Designing a nanobody against a putative phage-associated protein

The target is a putative phage-associated protein from Butyricimonas faecihominis, possibly just one domain of it. The site spans helices, strands and loops, mixing aromatic and charged side chains.

Target sequence: MKSEAIALANYFVDLAKRDNKPLRQWGLMKRVYITYGFYLALYDKSILDPTVDRVEAWDKGPVITTVQEQFKYYKGDITGKASIGDETPELTDNSVKAVADMVWKRYTGYTDQQLVDLLHREGTPWSLCYRKGANATIPDLYTKTYYLKIVENLRARKANEQ

Starting binder, a 121-residue nanobody: EVQLVESGGGLVQAGGSLRLSCAASGRINSNWDIGWFRQAPGKERTFVARIKLKTGTTYYADSVKGRFTISRDNAKNTVYLQMNSLKPEDTAIYYCAANENKRTYNPEFYWGQGTQVTVSS

Predicted structure:
Amino acid sequence: MKSEAIALANYFVDLAKRDNKPLRQWGLMKRVYITYGFYLALYDKSILDPTVDRVEAWDKGPVITTVQEQFKYYKGDITGKASIGDETPELTDNSVKAVADMVWKRYTGYTDQQLVDLLHREGTPWSLCYRKGANATIPDLYTKTYYLKIVENLRARKANEQ
Amino acid sequence: EVQLVESGGGLVQAGGSLRLSCAASGRINSNWDIGWFRQAPGKERTFVARIKLKTGTTYYADSVKGRFTISRDNAKNTVYLQMNSLKPEDTAIYYCAANENKRTYNPEFYWGQGTQVTVSS
Repeated sequence: MKSEAIALANYFVDLAKRDNKPLRQWGLMKRVYITYGFYLALYDKSILDPTVDRVEAWDKGPVITTVQEQFKYYKGDITGKASIGDETPELTDNSVKAVADMVWKRYTGYTDQQLVDLLHREGTPWSLCYRKGANATIPDLYTKTYYLKIVENLRARKANEQ
Repeated sequence: EVQLVESGGGLVQAGGSLRLSCAASGRINSNWDIGWFRQAPGKERTFVARIKLKTGTTYYADSVKGRFTISRDNAKNTVYLQMNSLKPEDTAIYYCAANENKRTYNPEFYWGQGTQVTVSS
């Protein structure tokens, strides 16, 4: 099972550069997590590899640990992609790209704090798992269930508009 | 406690090479990263390279990939930054930095005093 977490993070770095938008650690992390959540809901598949990736509830929201490890030293704007050895991981799966593009568009105007607030709301996977200092695991099922409701609501809204 | 002592800075002509050393002491162990940041005048301190002491895995900023190599002495908490193909843009104070690998957004860094690297054209 191959993790797409770093490739997805790099894809968001590309999108930020394309759109001339600043991207910092929190904003990057939350967009990767949200994409992971939608992909679980839409495809019933994870873009993560549980042998290397962990999804944890930290003080400022959900964290995918492999992404945090790669970008944690950026104190300001992220100015480059992450590499593993000599390779710079890139998305090649069109379904993952499509979900990432939707997430980018849907949340393009959100500040880092607004994304944190969104993911902290009552009933979110983070809110159900968070305990101060615990860095508790957020199970895939919690995230999938939450994003299935969002997808169902979006489909229902679109059907009413037709 | 944690102490970091840098050496090896200096003046070098563009295209040249320089090797920085960082001797780390105190409570640093395999659960720590040691690396390098740099700060040009009027700029924020920025990441250059780091190595995980547990695995030897190395990480580099895009601006230095292929030119800089971070390594360590197998028996010591001494970390080296080999800087090749130096450019005037590499001119900065270079700081050795260490952090314990805790699961937190804001790792606490311990810093050396810095060593000046100046690259003339």

Numbering runs sequentially along each chain rather than by an antibody scheme, and all mutations are in the binder. Every structure and binding effect here is computed rather than measured. The starting design, the first running best, has no reliable modelled position on the target.

Q: If the binder carried P107V, would its binding to the target get stronger?

A: Yes, it is predicted to get much stronger. The binder now docks, with V107 in CDR3 resting against target K72. Valine can meet lysine's hydrocarbon stem, and removing proline may also free the loop to fit. P107V is carried forward.

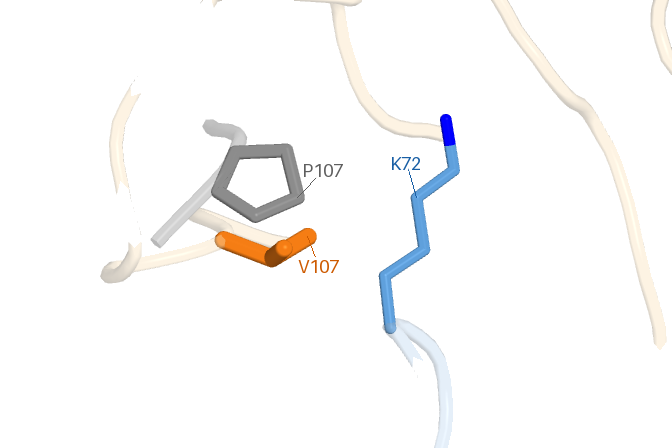
P107V beside target K72, with the old side chain gray, the new one orange and target residues blue. The close-ups each come from a single predicted structure, whose polar contacts are dashed; the text follows the consensus of the predictions, so the two can differ.

Q: Is N99I/R103K/T104D an upgrade over the running best for binding?

A: No, it is a large predicted downgrade, with no dependable pose. In CDR3, N99 hydrogen-bonds to target Y73, R103 forms a salt bridge with target E56 and lies against W58 and N135, and T104 only grazes the target. Isoleucine cannot make that side-chain hydrogen bond, and lysine lacks arginine's flat, stacking tip. Either could matter.

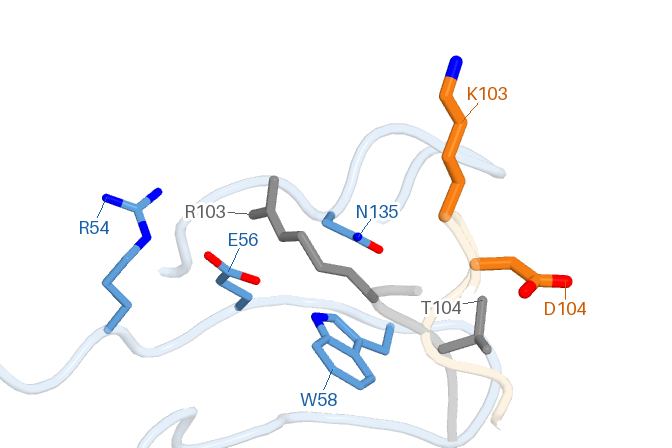
R103K and T104D laid onto the earlier pose, near target R54, E56, W58 and N135.

Q: Could you say whether A97G/Y105H/F109Y is a favourable change for binding?

A: No, it is predicted to be very unfavourable, and docking becomes uncertain. In CDR3, A97 brushes target Y73, F109 lies against target Y73 and K75, and Y105 touches target W26, W58, K60 and V63 while hydrogen-bonding to K30. Histidine has less reach and glycine loosens the backbone, but their effects cannot be separated.

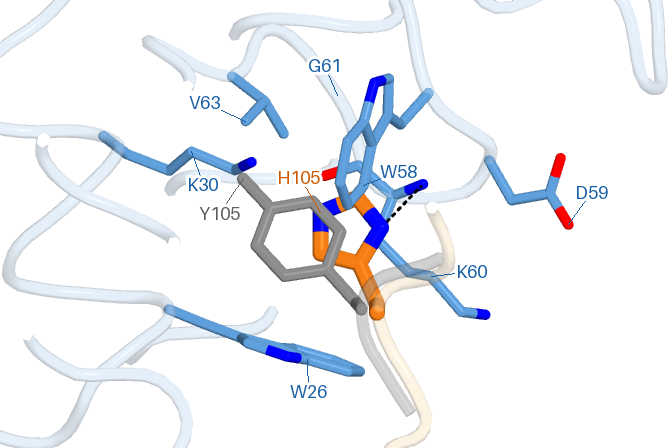
Y105H among target W26, K30, W58, K60 and V63.

Q: Should I34P/R50H/A98P be considered a downgrade from the running best?

A: Yes, a large predicted downgrade, without a settled pose. R50 in CDR2 forms a salt bridge with target E69, which the shorter, mostly neutral histidine is unlikely to keep. I34 in CDR1 and A98 in CDR3 hardly meet target Y73, but prolines there could distort the strands supporting the loops.

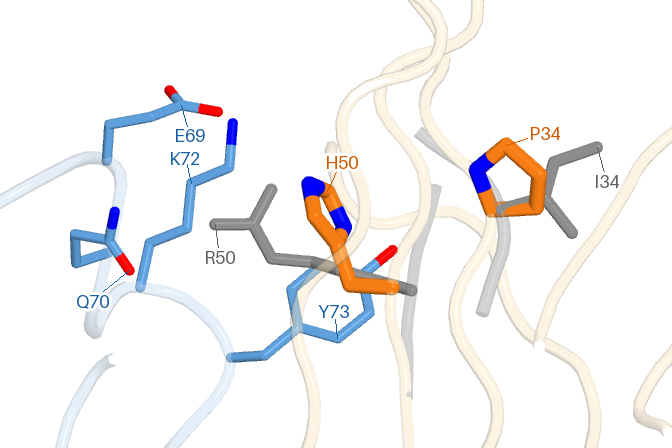
R50H and I34P laid onto the earlier pose, near target E69, Q70, K72 and Y73.

Q: Suppose Y59R were present. Would this become a poorer binder?

A: Yes, a much poorer one in the prediction, with no trustworthy placement. Y59 in CDR2 hydrogen-bonds to target E69 and leans on Q70. A flexible, charged side chain may suit this spot less than an uncharged one, though the contacts do not settle why.

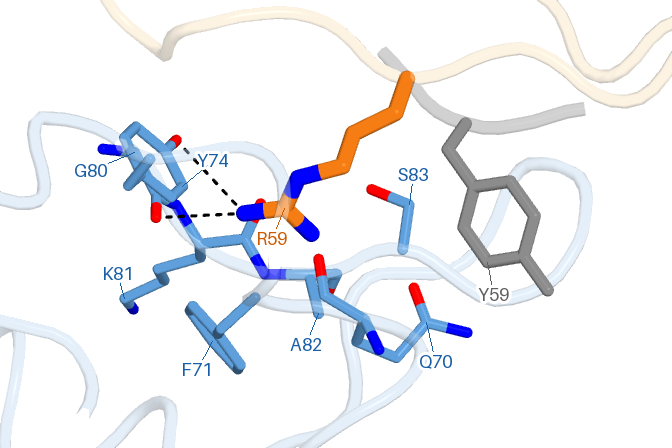
Y59R near target Q70, F71, Y74 and K81.

Q: If the binder carried Y59M/Y105E, would binding get stronger?

A: No, predicted binding stays about the same. M59 trades the hydrogen bond to target E69 for contact with Y73. E105 keeps target W58 and K60 and bonds to the K60 backbone, but gives up W26, K30 and V63. Binder R50 also loses its salt bridge. Neither tyrosine appears indispensable, and the running best stands.

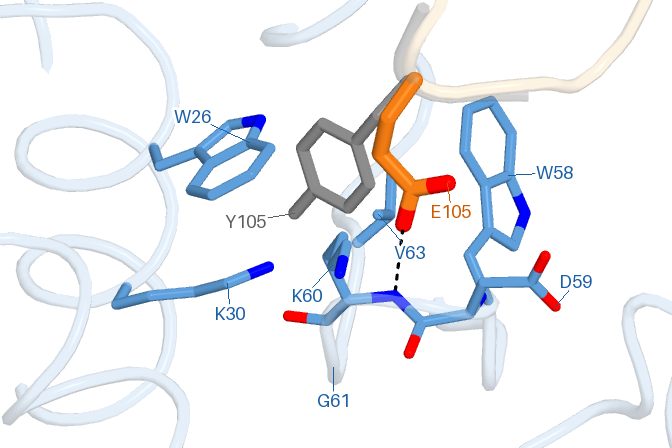
Y105E near target W26, K30, W58 and K60.

Q: Is R50N/N101R/R103W an upgrade over the running best?

A: No, it is a steep predicted downgrade, leaving the pose unresolved. It removes the arginines that pair with target E69 and E56. It also replaces N101 in CDR3, a hydrogen-bond partner of target K72, with a positive charge that could repel that lysine.

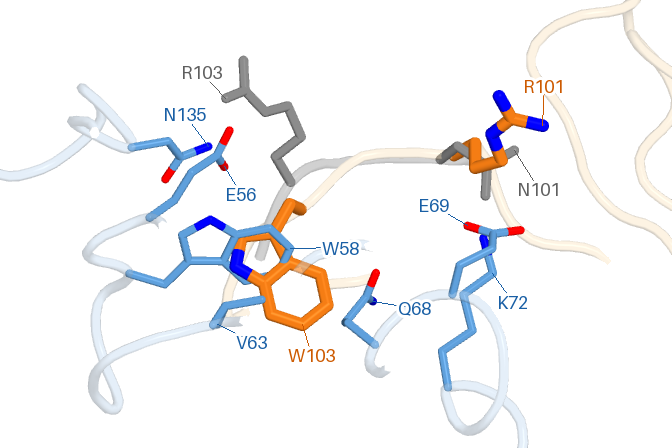
R103W and N101R laid onto the earlier pose, near target E56, W58, E69 and K72.

Q: Could you say whether R50F/F109L is a favourable change?

A: Yes, it is predicted to be highly favourable. F50 gives up the salt bridge to target E69 but keeps contact with Y73 and removes a positive charge near K72. L109 still touches target Y73 and K75. Binder D33 gains a hydrogen bond to target Y73, and V107 now reaches that ring too. A better nonpolar fit around Y73 may explain the gain, though neither mutation is tested alone. Both are carried forward.

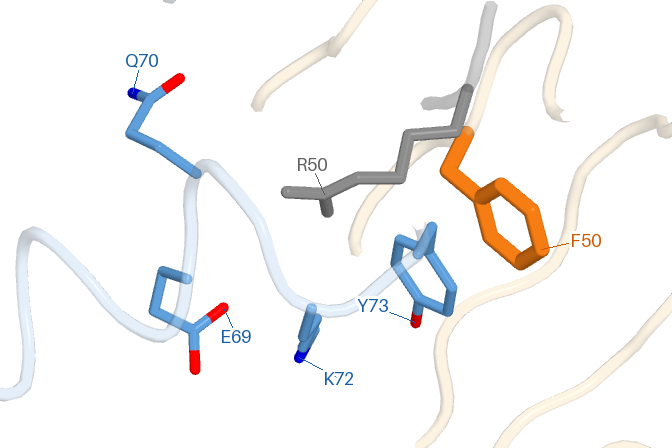
R50F beside target E69, Q70, K72 and Y73.

Q: Should N99D be considered a downgrade from the running best?

A: No, it is essentially a lateral move in the prediction. D99 keeps the hydrogen bond to target Y73 and adds a salt bridge to K72, while binder L109 loses touch with target K75. The cost of stripping water from the charges may offset their attraction. The running best is unchanged.

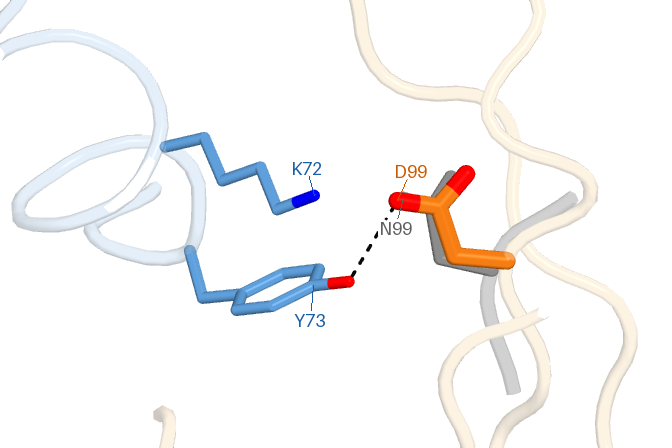
N99D beside target K72 and Y73.

Q: Suppose F50T/Y105E/L109N were present. Would this become a poorer binder?

A: Yes, it is expected to be far poorer, and no convincing pose emerges. Smaller or more polar residues replace F50 and L109, both against target Y73. Y105 also has broad contacts around target W58, but Y105E was tolerated in an earlier pairing, so suspicion falls more on the lost cover around Y73.

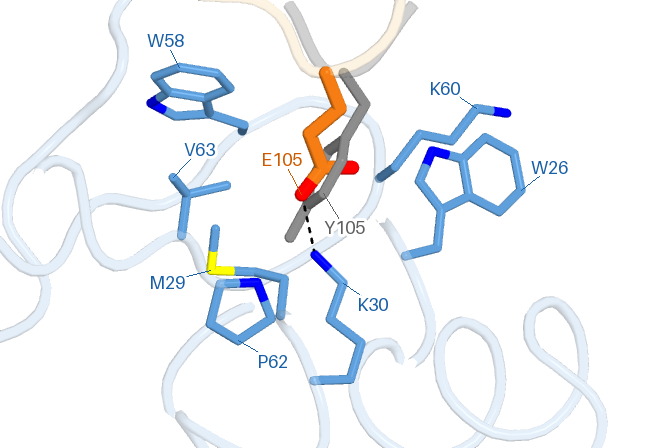
Y105E near target W26, M29, W58, K60 and V63.

Q: If the binder carried Y59P/R103T, would binding get stronger?

A: No, it is predicted to weaken sharply, with no reliable docking. Y59 now touches only target Q70, but proline could disturb the binder's strand there. Threonine is too short to copy R103's contact with target W58 and has no charge to pair with E56.

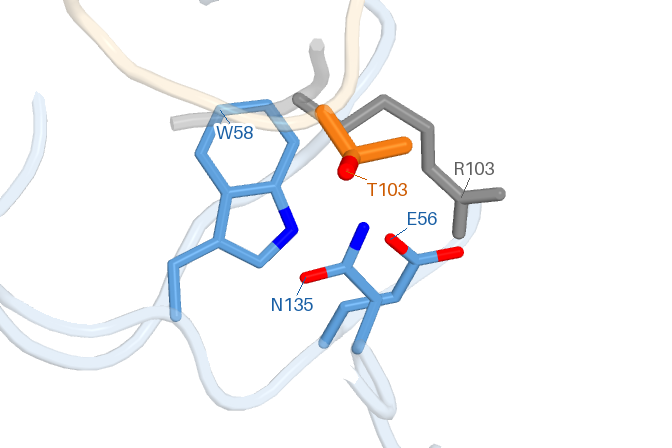
R103T near target E56, W58 and N135.

Q: Is Y59L/N99D/Y105N an upgrade over the running best?

A: Yes, it is a predicted upgrade. L59 keeps target Q70 and adds Y73, and D99 forms its salt bridge with target K72. N105 touches less than tyrosine did, but retains target W58 and K60 and bonds to the K60 backbone. Since N99D alone was neutral, the gain probably involves the other mutations or the combination. All three are carried forward.

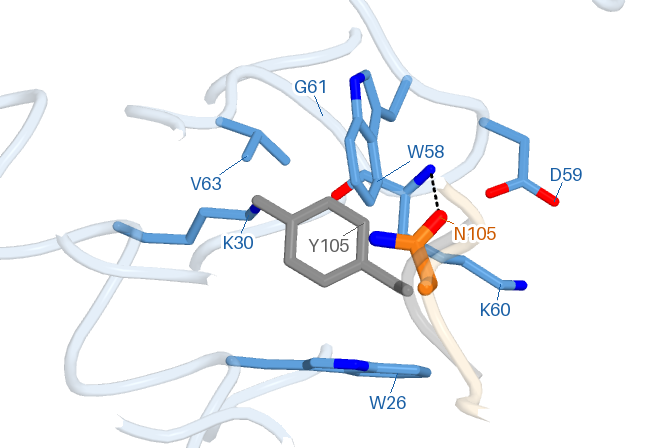
Y105N near target W26, K30, W58 and K60.

Q: Could you say whether F50Y/R103M/N105D is a favourable change?

A: No, it is computed to be strongly unfavourable. Y50 adds hydrogen bonds to target E69, but M103 loses the salt bridge to target E56, and D105 puts a negative charge near target D59. Binder D33 and L59 also lose interactions with target Y73. These costs apparently outweigh the new bonds.

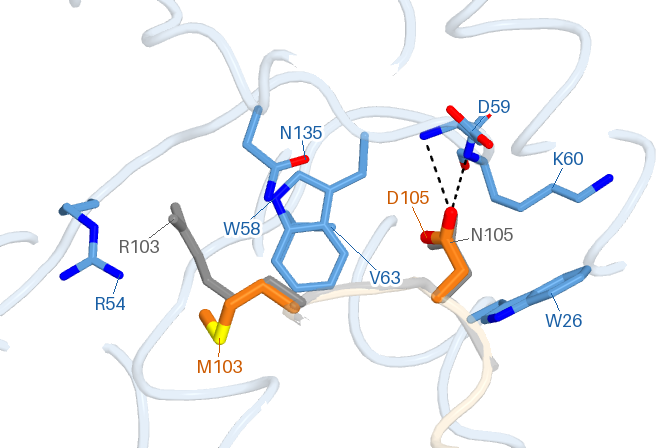
N105D and R103M near target W58, D59, K60 and N135.

Q: Should D33S/F50W be considered a downgrade from the running best?

A: Yes, a large predicted downgrade. D33 in CDR1 forms a salt bridge with target K72 and a hydrogen bond to Y73, whereas serine just skims Y73. W50 gains its own bond to that tyrosine, but framework F37 loses target K75. Lost charge pairing and extra bulk are both plausible causes.

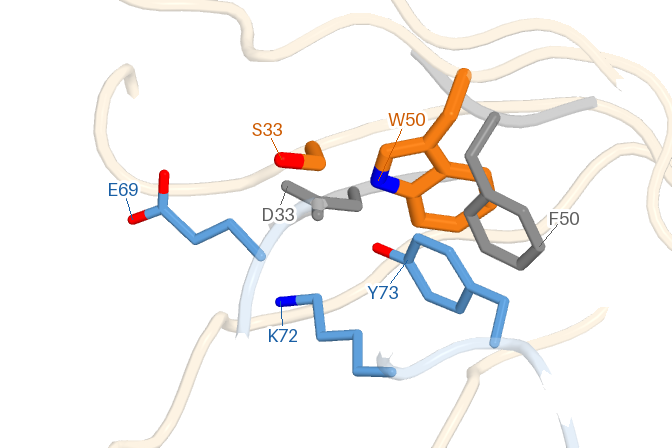
D33S and F50W beside target E69, K72 and Y73.

Q: Suppose F50R/N101G were present. Would this become a poorer binder?

A: Yes, a much poorer one by prediction. R50 regains its salt bridge to target E69, but G101 loses the hydrogen bond to target K72, and binder F37 again parts from K75. The restored bridge seemingly cannot make up for losing the phenyl ring and the asparagine.

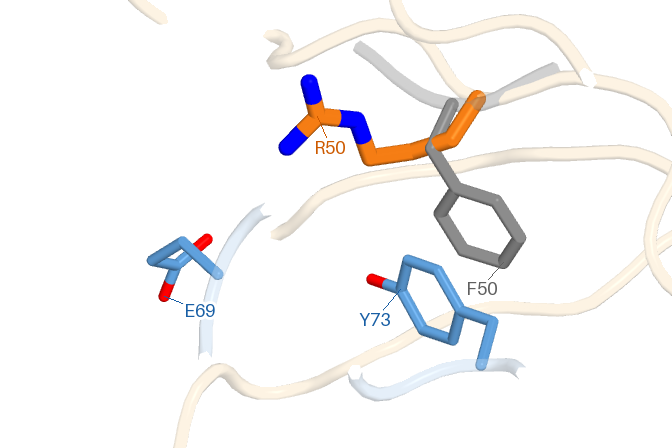
F50R beside target E69 and Y73.

Q: If the binder carried L59I/D99G/N106L, would binding get stronger?

A: No, it is predicted to weaken greatly. G99 loses the bonds to target K72 and Y73, a likely cost. I59 meets target F71, Y74, K81 and A82 instead of Q70 and Y73, suggesting a shifted pose. In CDR3, N106 only brushes target W26, and leucine finds no steady contact.

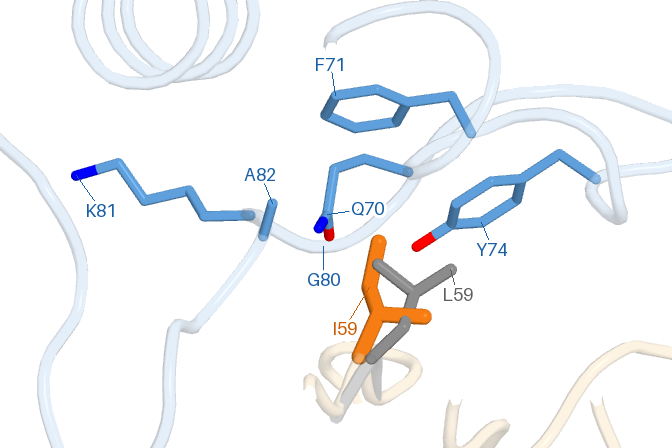
L59I with the old binder laid onto the new pose, near target Q70, F71, Y74, K81 and A82.

Q: Is D33Y an upgrade over the running best?

A: No, it is a predicted downgrade. Y33 hydrogen-bonds to target E69 and rests against K72 and Y73, but aspartate's salt bridge to K72 and hydrogen bond to Y73 disappear. Binder K52 also loses its bridge to target E69. This position seems to prefer a small acid to a large ring.

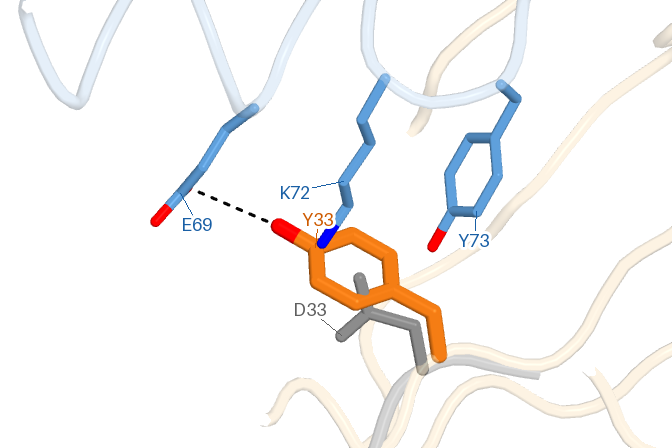
D33Y beside target E69, K72 and Y73.

The best design overall carries R50F/Y59L/N99D/Y105N/P107V/F109L. It has a confidently modelled interface and is predicted to bind far better than the start.

Final sequence: EVQLVESGGGLVQAGGSLRLSCAASGRINSNWDIGWFRQAPGKERTFVAFIKLKTGTTLYADSVKGRFTISRDNAKNTVYLQMNSLKPEDTAIYYCAADENKRTNNVELYWGQGTQVTVSS

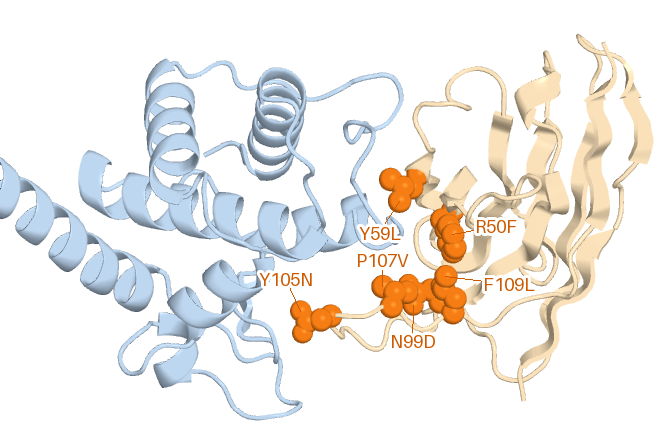
The final complex, with the target pale blue, the binder pale orange and side chains that differ from the start as orange spheres.

The predictions favor surrounding target Y73 with nonpolar side chains: binder F50, L59, V107 and L109, together with framework F37 and F47. They also favor acidic or polar partners for target K72 at binder D33, D99 and N101, although asparagine serves about as well at 99. Binder K52 pairs with target E69. At a second patch, binder R103 pairs with target E56 and lies against W58, while a compact N105 suffices beside target W58 and K60.

The predictions disfavor proline at binder 107, arginine at 59 and tyrosine at 33. With less certainty, because the mutations came in groups, they also argue against replacing R103 or F50, introducing prolines, or trading the partners of target K72 for glycine. An added salt bridge or hydrogen bond is no guarantee of stronger predicted binding.